The surface that this binder covers is a mixed one. Down one side runs a helix studded with glutamates, so it is strongly acidic, and near its end sit a tyrosine and a methionine. Beside the helix lies a short, greasy strand, and a loop with an exposed tryptophan completes the patch. The target is a DUF3783 domain-containing protein from Coprothermobacter, and the chain shown may be only one domain of it. The binder is a nanobody, a single antibody domain that makes contact through three loops (CDR1, CDR2 and CDR3) and some framework residues.

Target sequence: MVASERFLLFHGFTEEELHVLIKTCKTLFPDKDLVFAVTTETNMQWKVSELIEEVLKEHEYMKQQKGV
Starting binder sequence: QVQLVESGGALVQPGGSLRLSCAASGFEGRIHIMRWYRQAPGKEREWVAGMSLTMGLPSYEDSVKGRFTISRDDARNTVYLQMNSLKPEDTAVYYCNVYSKEEYWGQGTQVTVSS

This is the structural model for those sequences.
């Protein structure tokens, strides 16, 4: 079963590289609900299932808000 | 009891720097999103910067990109706004905003950029 969101986790990229990667991904998949995250000291301690769950909860909240 | 304590607002000259802090306490869950807003005299409150715990990606309003940096210290439950190259148009009350199950606002700290 294919999820509606497309989740991408980046590790070890610079901020400049991330800007390019995110823009490129959005260009390649303009009709997809893309969700981006980067590893942090905090989230690297989580199970992958927990990371995905928490990121998707935040993503849903942010879709209902003005500004990030 | 949930509490947001902002600090760091001051009077500075154009080109100066300030670091604002917002210390969060009394939260029982993760603080997912921390944001800074500002309101200049006679203007509407506007979003300045935001940072997500789980996604780790900071974001900025266009007029502050490259000058302001948001960061957080998870051990102290504190979010910072480092403001460099300050301009008179940055003069405003700066508000901390956090999301943890619900949205919470701080009381604001005054930043004045004037010669």
């Amino acid at each position: 079963m294919v999820a509606s969101e497309r989740f991408l986790l980046f590790h070890g990229f610079t901020e400049e590289e991330l800007h390019v990667l995110i823009k490129t991904c959005k260009t390649l998949f303009p009709d997809k609900d893309l969700v981006f995250a980067v590893t942090t000291e905090t989230n690297m301690q989580w199970k992958v299932s927990e990371l995905i769950e928490e990121v998707l909860k935040e993503h849903e909240y942010m879709k209902q808000q003005k500004g990030v | 009891q949930v509490q947001l304590v902002e600090s760091g607002g001051a009077l500075v000259q154009p080109g100066g720097s300030l670091r604002l802090s917002c210390a969060a306490s009394g939260f029982e869950g993760r603080i997912h999103i921390m944001r800074w807003y500002r309101q200049a005299p006679g203007k509407e409150r506007e979003w300045v910067a935001g940072m997500s715990l789980t996604m780790g990606l900071p974001s900025y309003e266009d007029s502050v990109k490259g000058r302001f940096t948001i960061s957080r210290d998870d051990a102290r439950n504190t979010v910072y706004l480092q403001m460099n190259s300050l301009k008179p148009e940055d003069t405003a009350v700066y508000y901390c905003n956090v999301y943890s199950k619900e949205e919470y606002w701080g009381q604001g700290t005054q930043v004045t950029v004037s010669s």

Residues were numbered sequentially along each chain. In the starting model, the binder's Arg30 and His32, both in CDR1, faced the target's acidic helix: Arg30 formed salt bridges with Glu50 and Glu54, and His32 hydrogen-bonded to Glu54 and Glu58. Ile33 packed against Tyr61 and Met62 of the target. In CDR2, Ser52 and Thr54 reached Glu58, Met55 paired backbone to backbone with Val38, and Leu57 lay on Phe36 and Val38. Tyr99 in CDR3 packed against Tyr61. The structures and the outcomes below were all computed, and nothing here has been tested in the laboratory. Each mutant was compared with the best design so far, which at first was the starting binder.

The first mutant carried Arg35Leu/Leu57Asp, one change in CDR1 and one in CDR2. The pair was predicted to be severely damaging, and the starting binder remained the best design so far. Arg35 had made only marginal contact with the target's Tyr61 and Gln65, while Leu57 had packed on Phe36 and Val38. With both changes, the model no longer placed either residue reliably against the target. Aspartate probably suits that greasy strand badly, because it puts a charge where a nonpolar side chain had been, but the pair cannot show how much each change contributed.

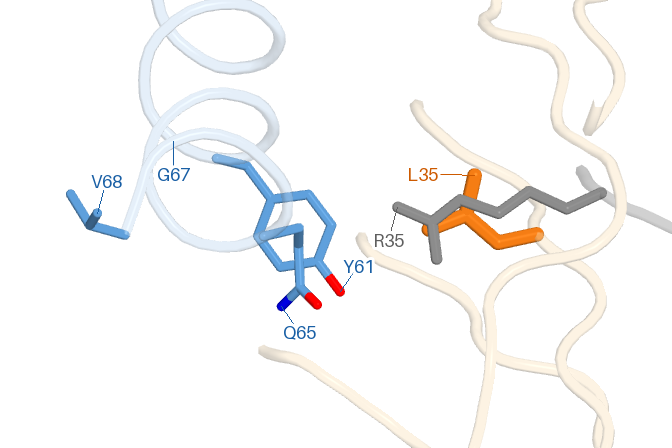
Close-up of Arg35Leu, with the old side chain in gray, the new one in orange, and the target's Tyr61, Gln65, Gly67 and Val68 in blue. In every panel, a dashed line is a polar contact in that particular model; the text goes by what most predictions agree on, which may be fewer bonds.

Next came Thr54Val, a single change in CDR2. It was predicted to be helpful, and it became the best design so far. Threonine had hydrogen-bonded to the target's Glu58 through both its side chain and its backbone, and both bonds were lost. Valine kept the backbone hydrogen bond to Asn43 and the packing on Trp46, Glu54, Val55 and Glu58. Elsewhere, Arg30 gained packing on Glu54, while Asp74 in the framework lost its hydrogen bond to Thr42 and came close to Glu41, which has the same charge. A nonpolar side chain may simply suit this spot, between Trp46 and Val55, better than a hydroxyl does.

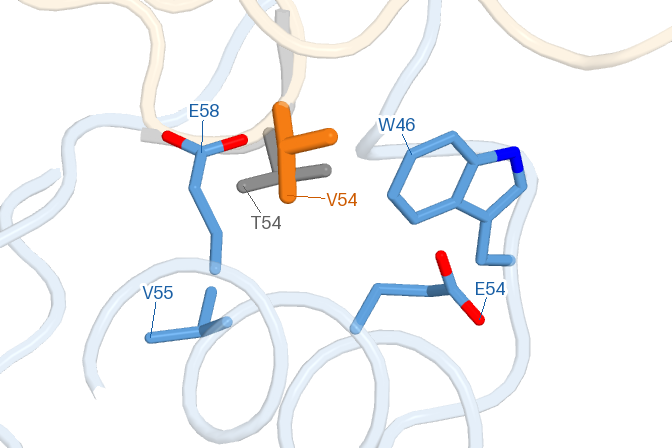
Close-up of Thr54Val with the target's Trp46, Glu54, Val55 and Glu58.

A further mutant combined Ser52Asn in CDR2 with Tyr99Ile in CDR3. The modelled interaction got weaker, so the best design so far still had Ser52 and Tyr99. Asparagine kept the hydrogen bond to the target's Glu58 and even packed on it, and isoleucine still packed on Tyr61. The losses lay nearby: His32 gave up a hydrogen bond to Glu54, Ile33 its packing on Glu58, and Arg35 a hydrogen bond to Tyr61. Isoleucine lacks the aromatic ring and hydroxyl of tyrosine, which may have mattered beside Tyr61, though Ser52Asn could equally have contributed.

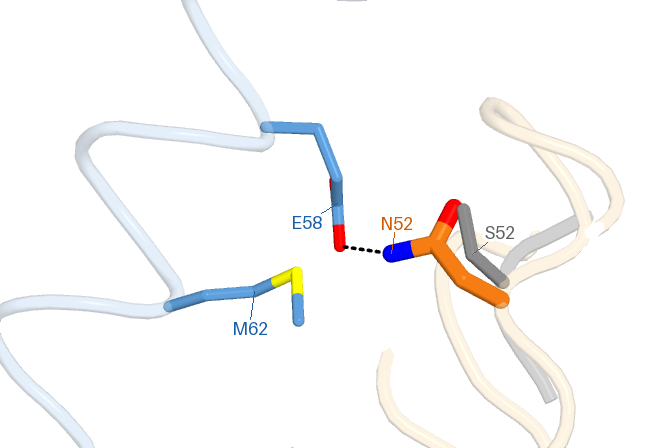
Close-up of Ser52Asn with the target's Glu58 and Met62.

Ile33Leu/Glu102Arg paired a small reshaping in CDR1 with a reversal of charge in CDR3. Together these changes were predicted to be advantageous, and both were carried forward in the best design so far. Leu33 packed on the same target residues as Ile33 had: Glu58, Tyr61 and Met62. Neither Glu102 nor Arg102 made steady contact with the target. Swapping a negative charge for a positive one may help a binder that faces an acidic surface, even at a distance, but the contacts do not explain the gain or divide it between the two changes.

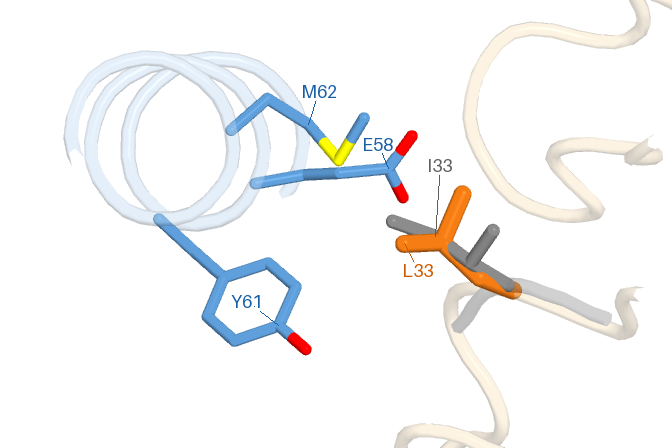
Close-up of Ile33Leu with the target's Glu58, Tyr61 and Met62.

The following mutant had Val54Ile in CDR2 and Tyr99Gly in CDR3. The pair was predicted to be very harmful, and it was not kept. Ile54 held the backbone hydrogen bond to the target's Asn43, stayed packed on Trp46, Glu54 and Val55, and added Glu58. Gly99, by contrast, hardly reached Tyr61. His32 also lost packing on Glu54, Leu33 lost packing on Glu58, and Arg35 lost its hydrogen bond to Tyr61. The missing side chain at position 99 is a likely contributor, since glycine has nothing to lay against Tyr61, but the effect of isoleucine was not isolated.

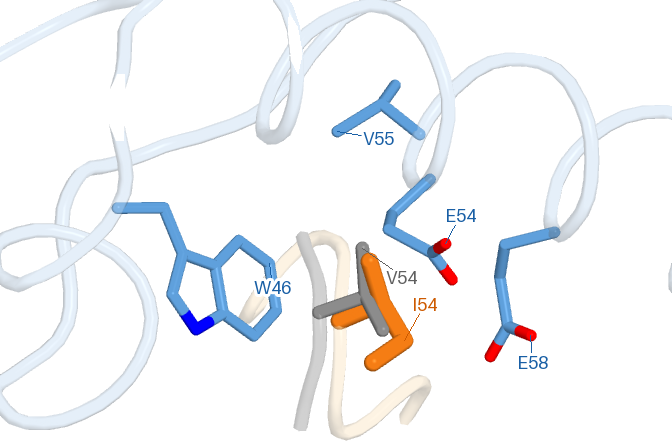
Close-up of Val54Ile with the target's Trp46, Glu54, Val55 and Glu58.

Leu53Gly was made alone, in CDR2. The modelled interaction became much weaker, and Leu53 stayed in the best design so far. This is surprising from the contacts, because Leu53 had no steady one at this stage, whereas Gly53 gained a backbone hydrogen bond to the target's Glu58. Val54 gained one too, and Ser52 packed on Met62. Against that, His32 lost packing on Glu54, Leu33 lost packing on Glu58, and Glu103 in CDR3 lost a hydrogen bond to Tyr61. These shifts do not fully account for so large a drop.

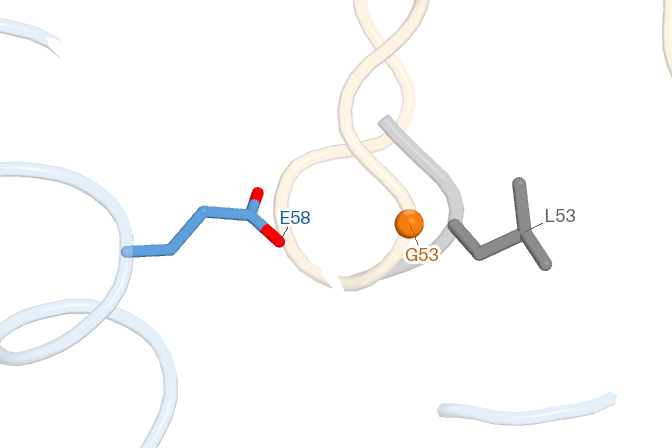
Close-up of Leu53Gly with the target's Glu58.

Another mutant joined Gly56Asp in CDR2 to Tyr99Phe in CDR3. It was predicted to be strongly damaging and was dropped. Gly56 had only grazed the target's Val38 and Thr40, and Tyr99 had packed on Tyr61. In the mutant, the model gave no trustworthy placement for either residue, so there are no new contacts to interpret. Phenylalanine differs from tyrosine only by a hydroxyl, while aspartate brings a new negative charge to a binder facing an acidic target. That charge may be the larger problem, but the pair leaves the question open.

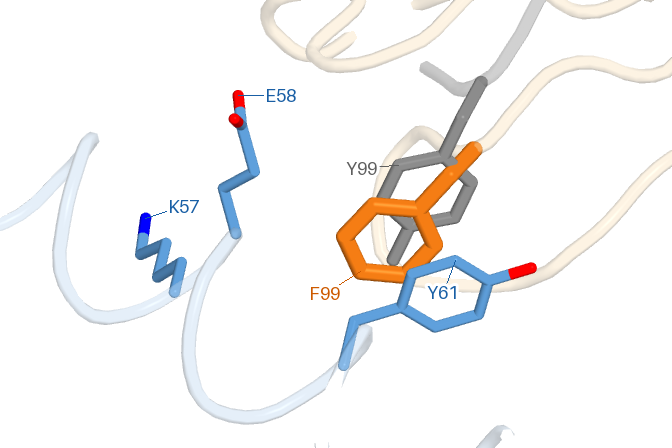
Close-up of Tyr99Phe with the target's Lys57, Glu58 and Tyr61.

In His32Lys/Leu57Phe, the first change was in CDR1 and the second in CDR2. The modelled interaction got far weaker, and neither change was adopted. Lys32 formed a salt bridge with the target's Glu54 but lost contact with Glu58. Phe57 covered more of the strand than leucine had, adding Ile22 and Ala37 to Phe36 and Val38. Meanwhile, Arg30 lost both its salt bridge to Glu54 and its packing there, and Leu33 lost Met62. Two positive side chains may have competed for the same glutamate, so that one salt bridge was gained at the cost of another.

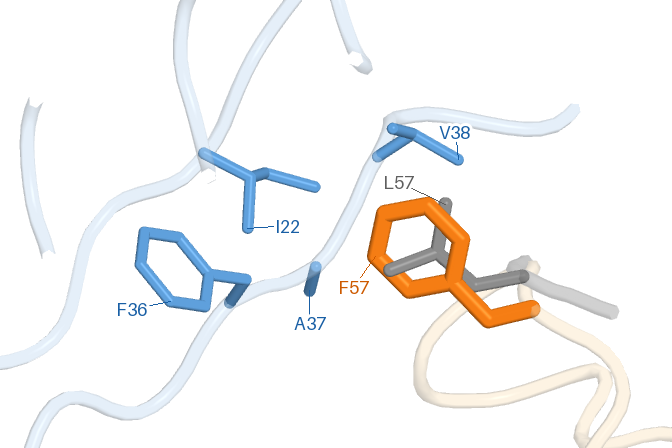
Close-up of Leu57Phe with the target's Ile22, Phe36, Ala37 and Val38.

Arg35Thr tested the CDR1 arginine by itself. It was predicted to be very harmful, and Arg35 was retained. In the best design so far, the arginine side chain hydrogen-bonded to the target's Tyr61 and Gln65, and Thr35 made no steady contact at all. Trp47 gained packing on Lys66 and Leu57 gained packing on Ala37, without making up for the loss. Threonine is shorter and uncharged, and was probably too small to replace what arginine did here.

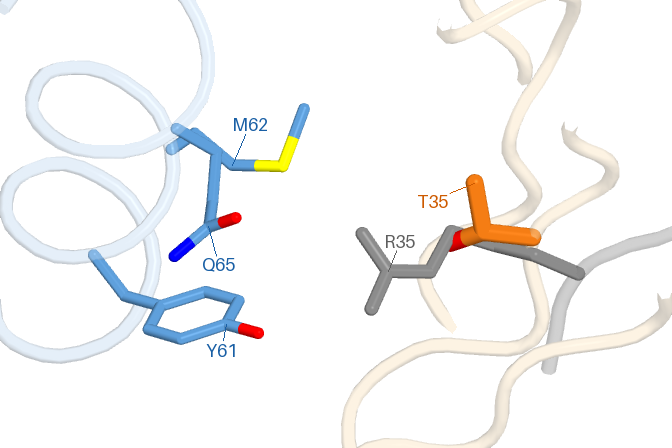
Close-up of Arg35Thr with the target's Tyr61, Met62 and Gln65.

With Tyr99Val, the CDR3 tyrosine was also examined alone. This change was predicted to be severely damaging, and the tyrosine stayed. Valine still packed on the target's Tyr61, but Arg35 and Glu103 each lost a hydrogen bond to that same residue. A small side chain without an aromatic ring was apparently a poor substitute beside Tyr61, even though some packing survived.

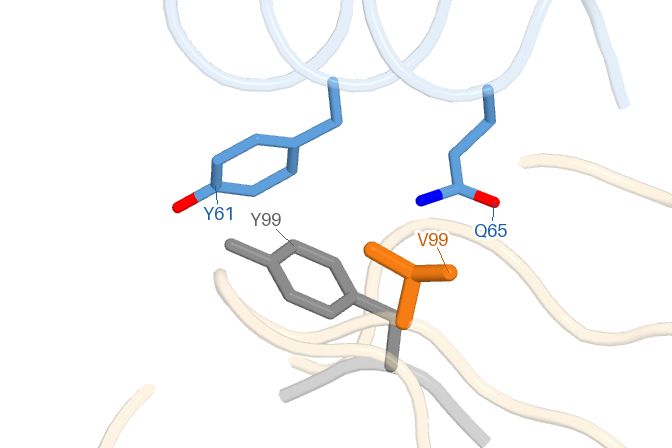
Close-up of Tyr99Val with the target's Tyr61 and Gln65.

Leu33Phe/Val54Ala enlarged a side chain in CDR1 and trimmed one in CDR2. The pair was predicted to be helpful, and with both changes it became the best design so far. Phe33 packed on the same three target residues as leucine: Glu58, Tyr61 and Met62. Ala54 kept its packing on Trp46, Glu54 and Val55 and its backbone hydrogen bond to Asn43, and it added packing and a backbone hydrogen bond to Glu58. Leu53 now packed on Thr42 and Trp46 and made its own backbone hydrogen bond to Glu58. Asp74 moved away from Glu41, though Glu103 lost its hydrogen bond to Tyr61. The smaller alanine may have let the loop sit closer, but the pair does not separate its effect from that of phenylalanine.

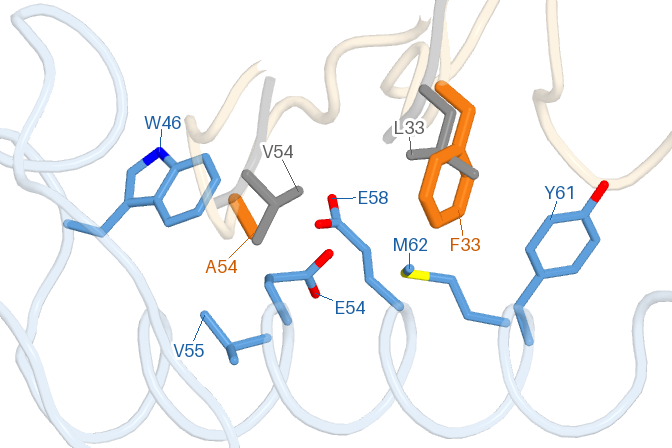
Close-up of Val54Ala and Leu33Phe with the target's Trp46, Glu54, Val55, Glu58, Tyr61 and Met62.

Phe33Met/Leu53Arg altered CDR1 and CDR2 together. The modelled interaction got weaker, and Phe33 and Leu53 were kept. Met33 packed on the same target residues as phenylalanine. Arg53 held on to Trp46 and the backbone hydrogen bond to Glu58 but lost Thr42. The clearest damage was at Arg30, which lost its salt bridge with Glu50 and its packing on Trp46 and Glu54. A second positive charge nearby may have disturbed Arg30 by repulsion, although the methionine could also have played a part.

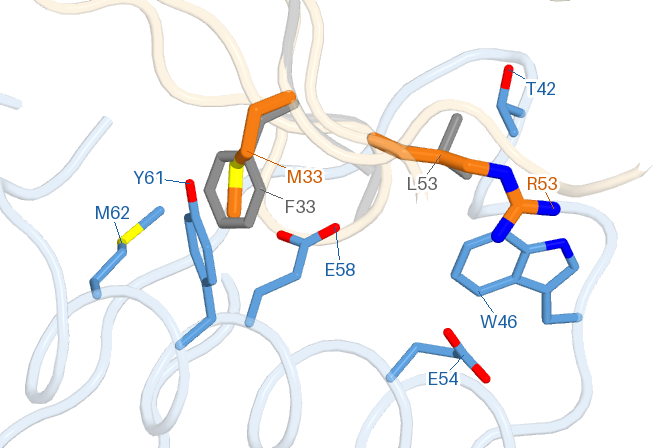
Close-up of Leu53Arg and Phe33Met with the target's Thr42, Trp46, Glu54, Glu58, Tyr61 and Met62.

Ser52Ile was a lone change in CDR2. It was predicted to be strongly damaging, and Ser52 remained. The serine side chain had hydrogen-bonded to the target's Glu58. With isoleucine, the model could not settle on a dependable arrangement at this position. Isoleucine is bulkier and cannot form that hydrogen bond, which probably explains at least part of the loss.

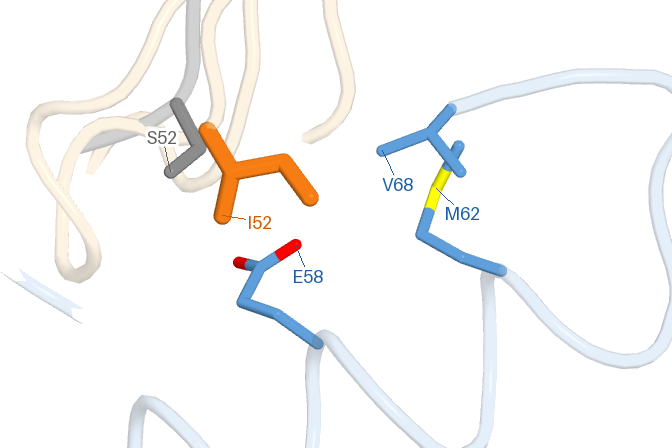
Close-up of Ser52Ile with the target's Glu58, Met62 and Val68.

Ser52Leu/Gly56Val placed two larger nonpolar side chains in CDR2. The mutant was predicted to be very harmful, and it was set aside. Leu52 packed on the target's Glu58 and Met62 but lost serine's hydrogen bond, while Val56 made only slight contact with Val38. The whole binder also shifted on the target. Arg30 lost its salt bridge with Glu54, His32 exchanged its hydrogen bond to Glu58 for one to the backbone of Glu54, and Phe33 no longer packed on Glu58. The added bulk may have pushed the loop out of place, but which side chain did so is unclear.

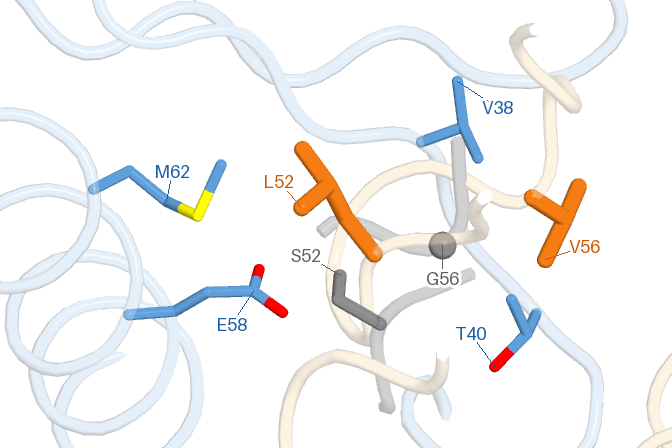
Close-up of Ser52Leu and Gly56Val with the target's Val38, Thr40, Glu58 and Met62.

His32Phe replaced the CDR1 histidine on its own. The modelled interaction became weaker, so His32 stayed in the best design so far. Histidine had hydrogen-bonded to the target's Glu54 and Glu58 and packed on both; phenylalanine only skimmed them. Arg30 also lost its packing on Glu54. Phenylalanine is aromatic too, but it cannot hydrogen-bond, which likely makes it a poor partner for two glutamates.

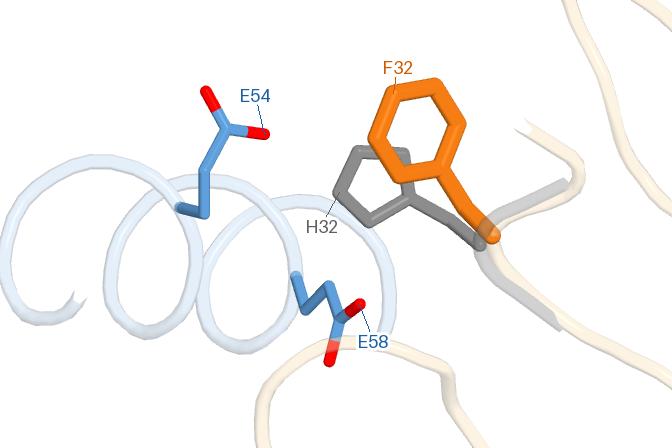
Close-up of His32Phe with the target's Glu54 and Glu58.

Phe33Ile/Leu53Val shortened side chains in CDR1 and CDR2. It was predicted to be severely damaging, and neither change was carried forward. Ile33 still packed on the target's Glu58, Tyr61 and Met62. Val53, however, lost its packing on Trp46 and its backbone hydrogen bond to Glu58, leaving only faint contact with Thr40, Thr42 and Glu58. Arg35 gained packing on Tyr61, Glu103 a hydrogen bond to Tyr61, and Trp47 a hydrogen bond to the backbone of Val68, while Asp74 lost packing on Thr42. Valine was perhaps too short to reach Trp46, though the change at position 33 may share the blame.

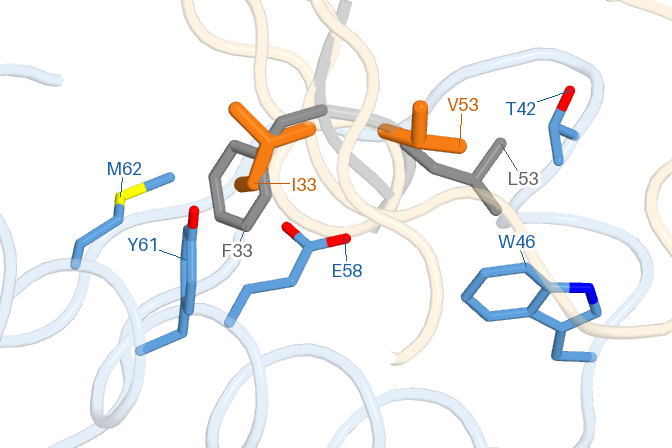
Close-up of Phe33Ile and Leu53Val with the target's Thr42, Trp46, Glu58, Tyr61 and Met62.

Leu53His was a single change in CDR2. It was predicted to be strongly damaging, and Leu53 was kept. His53 retained every listed contact of leucine: the packing on the target's Thr42 and Trp46 and the backbone hydrogen bond to Glu58. Phe33, Arg35 and Trp47 even gained packing, on Val68, Tyr61 and Gly67 respectively, and only Asp74 lost its packing on Thr42. The contacts therefore do not explain the result. Histidine is more polar than leucine, which is at most a partial clue.

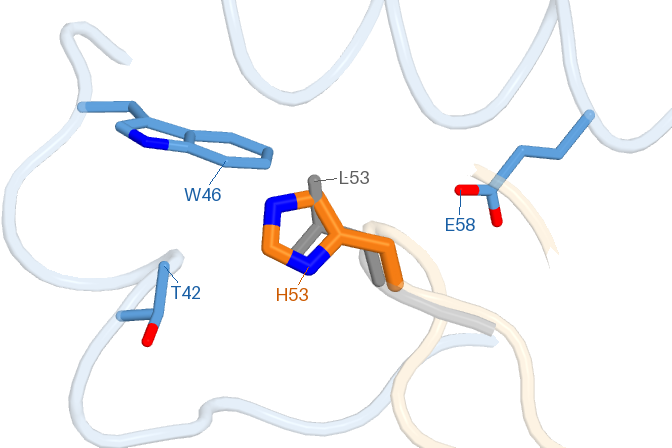
Close-up of Leu53His with the target's Thr42, Trp46 and Glu58.

The best design overall was therefore the one that combined Ile33Phe, Thr54Ala and Glu102Arg, counted from the starting binder. Its predicted binding was far stronger than that of the start.

Final binder sequence: QVQLVESGGALVQPGGSLRLSCAASGFEGRIHFMRWYRQAPGKEREWVAGMSLAMGLPSYEDSVKGRFTISRDDARNTVYLQMNSLKPEDTAVYYCNVYSKREYWGQGTQVTVSS

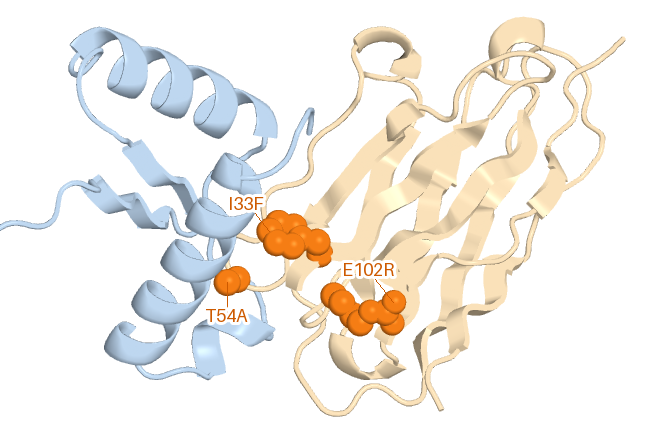
The whole final complex, with the target in pale blue, the binder in pale orange, and the side chains that differ from the start as orange spheres.

What does this target want from a binder? Against its acidic helix, the predictions favor side chains that can answer glutamates. His32 hydrogen-bonded to Glu54 and Glu58, and phenylalanine there was weaker. Lysine also fared badly, though only alongside another change. Arg30, never altered, supplied salt bridges to Glu50 and Glu54, and mutants that disturbed it tended to lose. Ser52 is best left small and able to hydrogen-bond to Glu58: isoleucine alone was very harmful, and leucine and asparagine lost in pairs.

Around the target's Tyr61, the predictions favor keeping Tyr99 and Arg35. Valine at 99 and threonine at 35 were each strongly damaging alone, and every other replacement tried at these positions lost in a pair. Position 33 appears to want a sizeable nonpolar side chain facing Tyr61 and Met62. Leucine and then phenylalanine were each part of an improvement, but always with a partner.

Near Trp46, position 54 favors a small nonpolar residue. Valine helped alone, alanine helped in a pair, and isoleucine was never judged alone. Leu53 should stay, since glycine and histidine were each very harmful by themselves, for reasons the contacts leave partly open. On the strand, Leu57 matches Phe36 and Val38; aspartate and phenylalanine there both lost, but in pairs. Gly56 is also safest unchanged, on similarly paired evidence. Arginine at 102 is a reasonable choice, though its own effect was never separated.

The main things to avoid are negative charge facing this acidic, partly greasy surface, bulk at position 52, and the loss of Tyr99 or Arg35. Retained contacts alone are no guarantee, as Leu53His showed.